User: The target is a thioredoxin family protein from Mycoplasmatota: MSVMLINTTKENIKNGLDSGIKILNFHASWCPPCKMLKPVLEELVEKQNIDIYRIDVDEDRDFAKEKQITSIPVTFIYKDGKEVTKLLGYMSYENLLNEINKIK
The starting binder is a nanobody: QVQLQESGGGLVAAGGSLRLSCAASGNISSIYATGWYRQAPGKERELVASIEFDGTTNYADSVKGRFTISRDNAKNTVYLAMASLKPEDTAVYYCAASLSASLDGRYDSESYWSYWGQGTQVTVSS

Co-folded model of the target and the binder:
Amino acid sequence: MSVMLINTTKENIKNGLDSGIKILNFHASWCPPCKMLKPVLEELVEKQNIDIYRIDVDEDRDFAKEKQITSIPVTFIYKDGKEVTKLLGYMSYENLLNEINKIK
Amino acid sequence: QVQLQESGGGLVAAGGSLRLSCAASGNISSIYATGWYRQAPGKERELVASIEFDGTTNYADSVKGRFTISRDNAKNTVYLAMASLKPEDTAVYYCAASLSASLDGRYDSESYWSYWGQGTQVTVSS
Repeated sequence: MSVMLINTTKENIKNGLDSGIKILNFHASWCPPCKMLKPVLEELVEKQNIDIYRIDVDEDRDFAKEKQITSIPVTFIYKDGKEVTKLLGYMSYENLLNEINKIK
Repeated sequence: QVQLQESGGGLVAAGGSLRLSCAASGNISSIYATGWYRQAPGKERELVASIEFDGTTNYADSVKGRFTISRDNAKNTVYLAMASLKPEDTAVYYCAASLSASLDGRYDSESYWSYWGQGTQVTVSS
């Protein structure tokens, strides 16, 4: 069963980051590099079957503050409920996949 | 990946002008902001000017009115036009690019800038 790129809030992901490799991405609708990253994340979901939770910083300001987000996009890679990587800015599919493979 | 190449540095007399160029190549569509830093001998590196995707510009107080940052999207090049140059403008000038939008309006963290050029020397003789 394919997994999805999920536009959500902190409340709605509760335990979704607790197992396996998961991605938490912060963005905003006005952000050009965020718009460029979206198809990269969609490709990652399709080809790697990794759940990706996307947080719009304008829709969940409290979560952005909690994670101390000062620039966007930001991509966190979680392994079994633990944040193991923080990636700043746009990156290509190949570069993002390489970062994920370092963690496996 | 983004590569940045500076050019246009050199020796100039006080009161003179120079124009620095920062040509970008690689994944340039992901660049959100371009900035110019400088580092004078014995001093910390400082942000001189920046230009964002939407054209918003920022300048250090020490260069306001004398320096102008601009962008030519057709050439993927950002310029720093420097006029009324003073000996204290002598420094190595670095071009930098960011793939991120700042949420708090701060550009003073060097970690915000993901890619850096090699630097170009500007020397202003008295």
How does it sit?

Model: Every structure and outcome here is computed, with nothing measured in a lab. Numbering is sequential along each chain, without an antibody scheme.

In the binder's CDR3 loop, L99, A101 and L103 form backbone-to-backbone hydrogen bonds with target Y90, I72 and T70, respectively. From CDR1, S30 meets target Y90 and Y32 lies against target P32 and P33. CDR2's F53 also rests on that P32.

User: What about L to T at position 103 and D to Y at 104?

Model: L103 nestles among target W30, V57, I69, T70, S71 and I72, while D104 grazes T70. Predicted affinity falls sharply, and no reliable pose emerges. Small, polar threonine may cover this largely hydrophobic patch poorly.

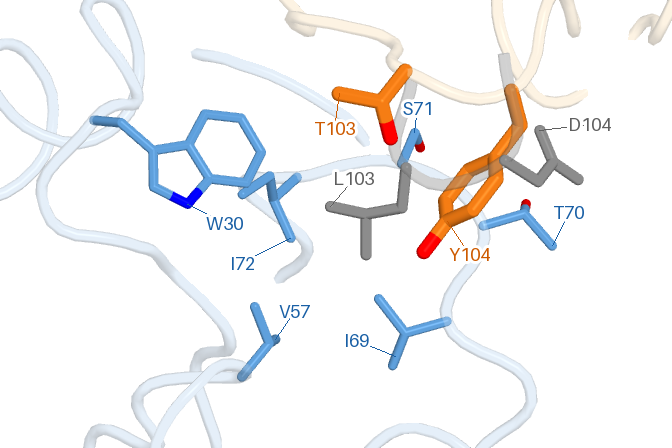
L to T at 103 and D to Y at 104 near target W30 and I72, with old side chains gray, new ones orange and target residues blue. Only one of the repeated predictions is pictured each time, with dashes for its possible hydrogen bonds; some don't hold up in repeat predictions, and the text doesn't count them.

User: S to D at 29, Y to D at 32, S to L at 100 and A to I at 101?

Model: S29 brushes target M36, Y32 covers the two prolines, S100 hydrogen-bonds to target G89's backbone, and A101 touches target W30. Computed binding goes far down, leaving the placement uncertain. Charge beside the prolines or crowding at 101 could be responsible.

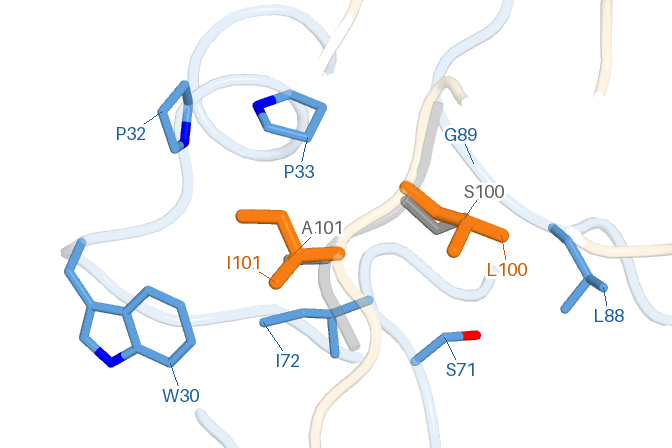
A to I at 101 and S to L at 100 near target W30 and G89.

User: N to L at 27, A to L at 101, L to F at 103 and D to E at 104?

Model: N27 and D104 skim target Y90 and T70; A101 and L103 both meet target W30. This candidate is less likely to bind, by the model, and lacks a dependable pose. Two enlarged side chains may not fit beside that tryptophan.

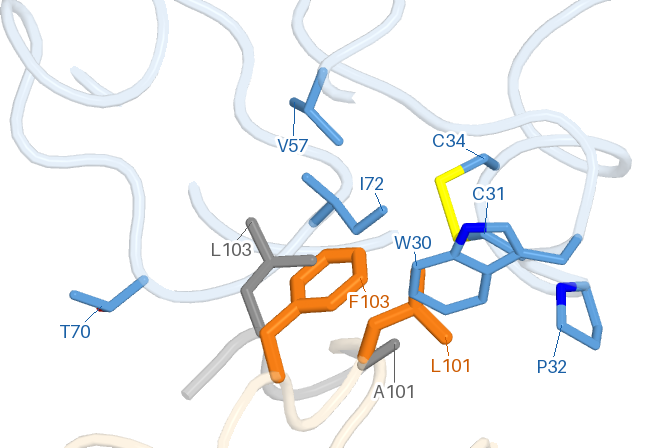
L to F at 103 and A to L at 101, overlaid on the parent's pose near target W30 and I72.

User: S to G at 30, S to N at 100, L to N at 103 and D to K at 104?

Model: S30 meets target Y90, S100 target G89, and L103 the hydrophobic patch, with D104 at its edge. The combination is predicted to be very damaging. No convincing complex forms, perhaps because asparagine is costly to bury at 103.

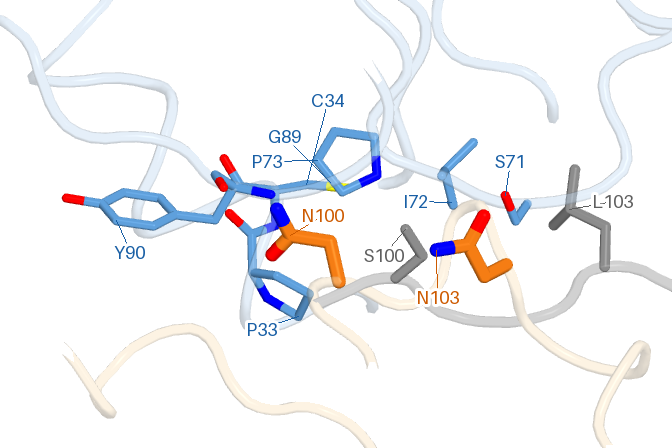
L to N at 103 and S to N at 100, overlaid on the parent's pose near target I72 and G89.

User: S to Y at 100 and L to W at 103?

Model: The serine bonds to target G89, and the leucine fills the patch around target I72. Predicted affinity drops steeply, with no trustworthy pose. These aromatic rings may be too bulky.

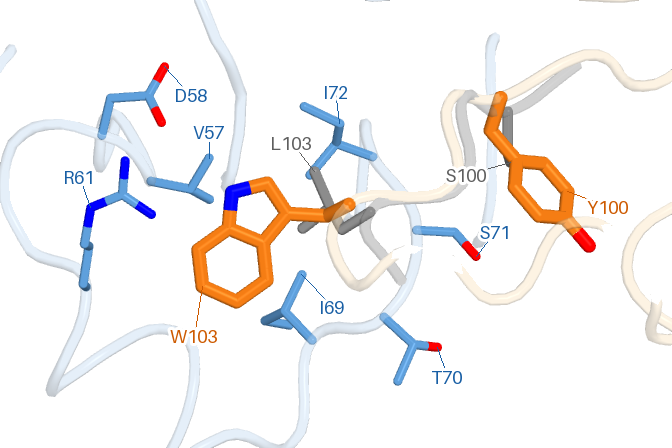
L to W at 103 and S to Y at 100 near target V57, S71 and I72.

User: S to T at 30, T to S at 56, S to T at 100 and Y to L at 112?

Model: S30 and S100 contact target Y90 and G89; T56 and Y112 have no lasting partner. Computed binding goes up, and this becomes the parent sequence. T30 adds target M36, T100 packs against target G89, and L112 grazes target S71 and L88, though L99 and L103 lose some packing. Threonine's extra methyl may improve the fit, but no edit is isolated.

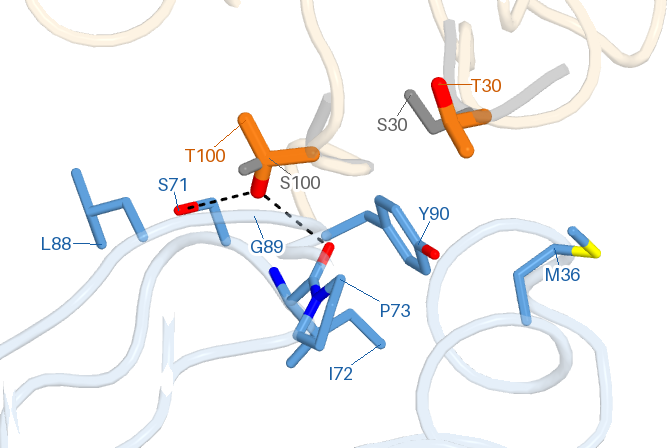
S to T at 100 and at 30 near target M36, G89 and Y90.

User: L to A at 99 and S to T at 102?

Model: L99 packs against and bonds to target Y90, while S102 skims target T70 and S71. The pair is predicted to be advantageous and is kept. A99 retains both interactions, suggesting leucine's bulk is unnecessary, and T102 settles against target S71.

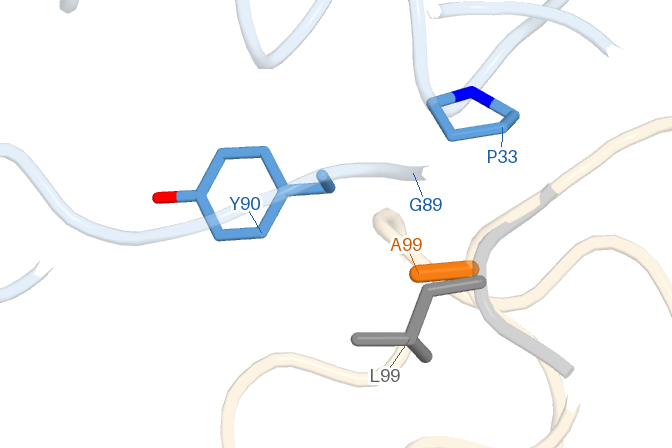
L to A at 99 near target P33, G89 and Y90.

User: F to Y at 53 and A to Y at 101?

Model: F53 rests on target P32; A101 touches target W30 and bonds to I72. The model finds binding much less likely and offers no firm placement. As with isoleucine and leucine, bulk at 101 may obstruct the backbone pairing.

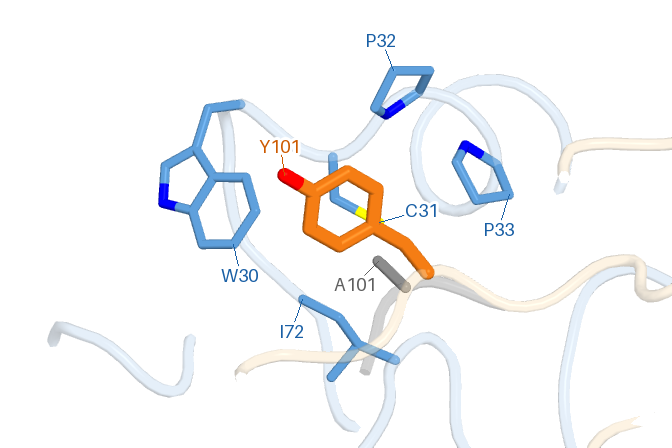
A to Y at 101 near target W30 and I72.

User: S to G at 29 and Y to M at 107?

Model: S29 now lies against target M36, and Y107 makes no stable contact. Predicted affinity rises, so both edits carry forward. G29 only brushes target P32 and M36. L103 gains packing with target V57, while Y32, A99 and T100 each lose some. These contacts don't explain the gain.

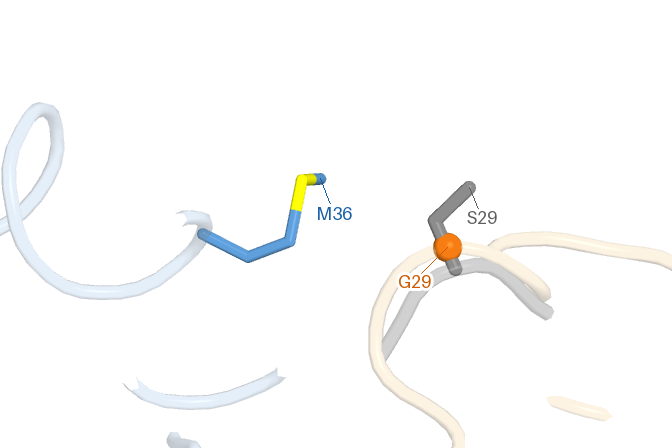
S to G at 29 near target M36.

User: I to G at 31 and L to V at 112?

Model: I31 lightly touches target P32, and L112 target S71. Computed binding goes down a long way. G31 skims target P33, M36 and Y90, and V112 loses contact. Despite new packing elsewhere, binder T30, Y32 and A101 slip from target Y90, P33 and W30, respectively. The original side chains may support the loops' shapes.

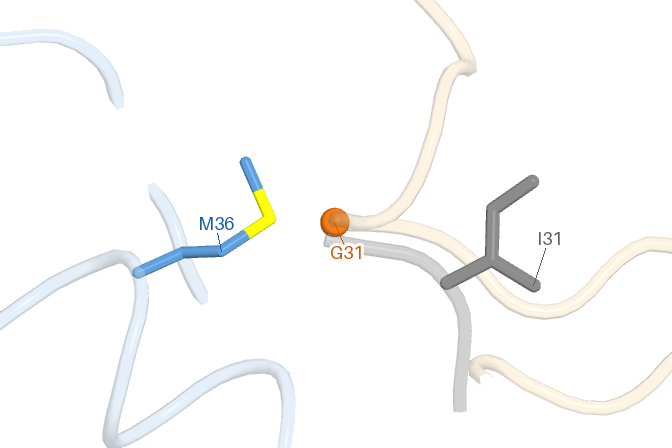
I to G at 31 near target M36.

User: E to L at 52 and S to D at 109?

Model: Neither residue consistently touches the target. Predicted affinity rises greatly, making this the parent sequence. The replacements make no steady contact either; T100 gains packing with target G89, and L103 loses target V57. The contacts leave this unexplained, though an effect on loop shape is possible.

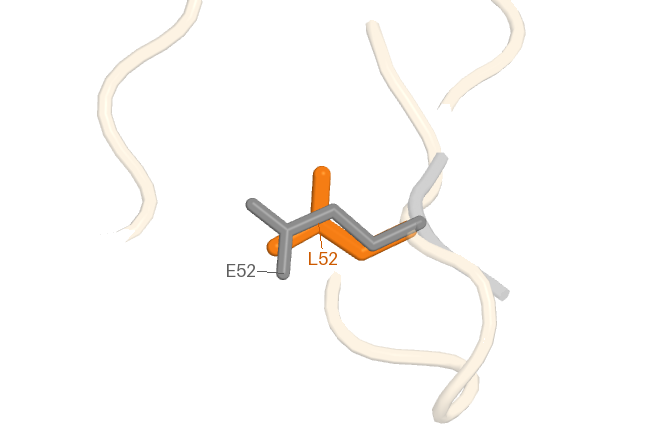
E to L at 52, with no target residue close enough to draw.

User: A to P at 99 and T to A at 100?

Model: A99 bonds to target Y90's backbone, and T100 sits on target G89. Together the edits are predicted to be damaging. P99 keeps the bond, but A100 meets target L88 instead, possibly a poorer fit.

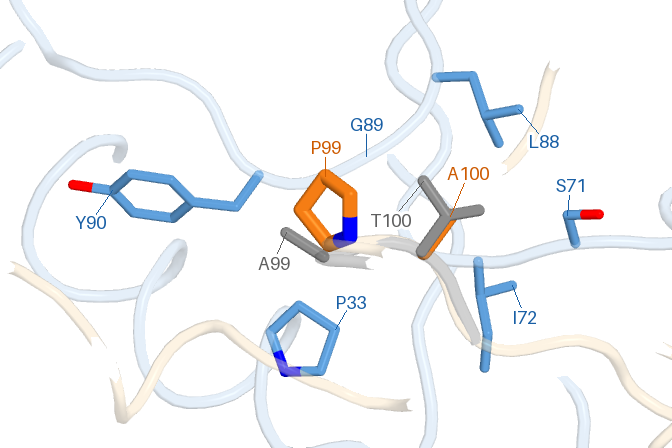
T to A at 100 and A to P at 99 near target L88, G89 and Y90.

User: T to L at 30, A to F at 99, T to A at 100 and L to M at 103?

Model: T30 touches target M36 and Y90, A99 and T100 hold target Y90 and G89, and L103 occupies its patch. Predicted affinity falls heavily. L30 and F99 preserve their contacts, A100 shifts to target L88, and A101 adds target C31. M103 reaches target V57 but loses W30 and I69, suggesting branched leucine fits better.

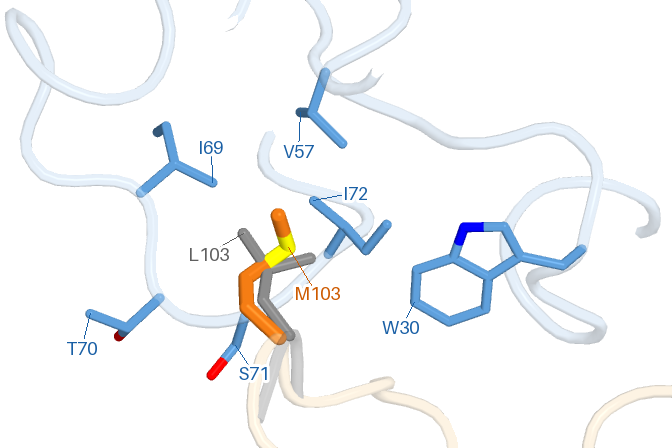
L to M at 103 near target W30, V57 and I69.

User: F to I at 53 and T to V at 100?

Model: F53 spans target W30 and P32, and T100 meets target G89. Computed binding goes down. I53 loses the tryptophan, V100 moves to target L88, and A101 adds target C31. Either the lost ring or the lost hydroxyl could matter.

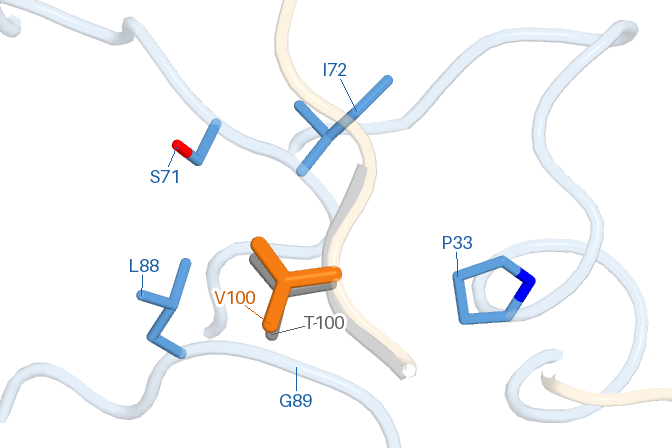
T to V at 100 near target L88 and G89.

User: G to A at 29, F to L at 53, L to I at 103 and L to F at 112?

Model: G29 and L112 only graze the target, whereas F53 and L103 both press on its W30. This candidate is far less likely to bind, by the model, and its pose is unresolved. Shape may matter as much as hydrophobicity around that tryptophan.

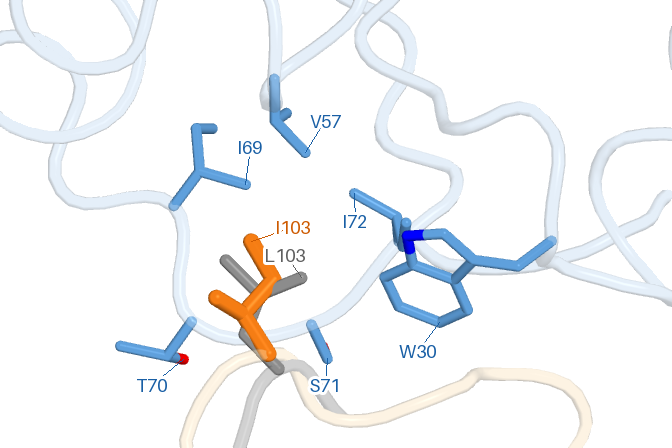
L to I at 103 near target W30, I69 and I72.

User: G to F at 29, A to V at 99, T to V at 100 and M to L at 107?

Model: G29 brushes target P32 and M36, A99 and T100 engage target Y90 and G89, and M107 has no steady partner. Predicted affinity falls substantially. Yet F29 packs against target M36, V99 against Y90, and V100 against S71 and L88, while L107 stays unengaged. Added bulk may displace the loops even as it makes contacts.

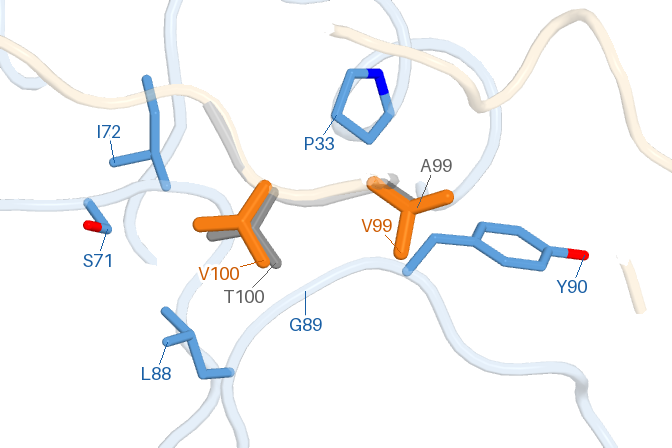
T to V at 100 and A to V at 99 near target S71, L88 and Y90.

User: Which design comes out best?

Model: The parent sequence that gains L52 and D109, with a confidently modelled interface and predicted binding far above the start: QVQLQESGGGLVAAGGSLRLSCAASGNIGTIYATGWYRQAPGKERELVASILFDGSTNYADSVKGRFTISRDNAKNTVYLAMASLKPEDTAVYYCAASATATLDGRMDDESLWSYWGQGTQVTVSS

It also carries G29, T30, S56, A99, T100, T102, M107 and L112.

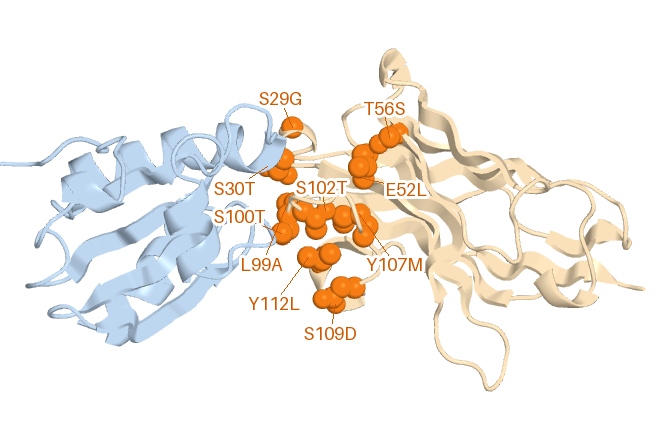
The final complex, with the target pale blue, the binder pale orange and side chains changed from the start as orange spheres.

User: What does this target want from a binder?

Model: The predictions favor CDR3 backbone bonds from positions 99, 101 and 103 to target Y90, I72 and T70. They prefer small alanines at 99 and 101, threonine at 100 against target G89, and leucine at 103 among target W30, I69, T70 and I72. Around these, aromatic F53 covers target W30 and P32, Y32 meets target P33, T30 touches target M36 and Y90, and N27 hydrogen-bonds to that tyrosine. L52 and D109 are favored together despite lacking steady contact.

Because edits come in groups, individual preferences remain inferences. The predictions argue against enlarging A101, replacing L103 or F53, putting alanine or valine at 100, and trimming I31 and L112 together.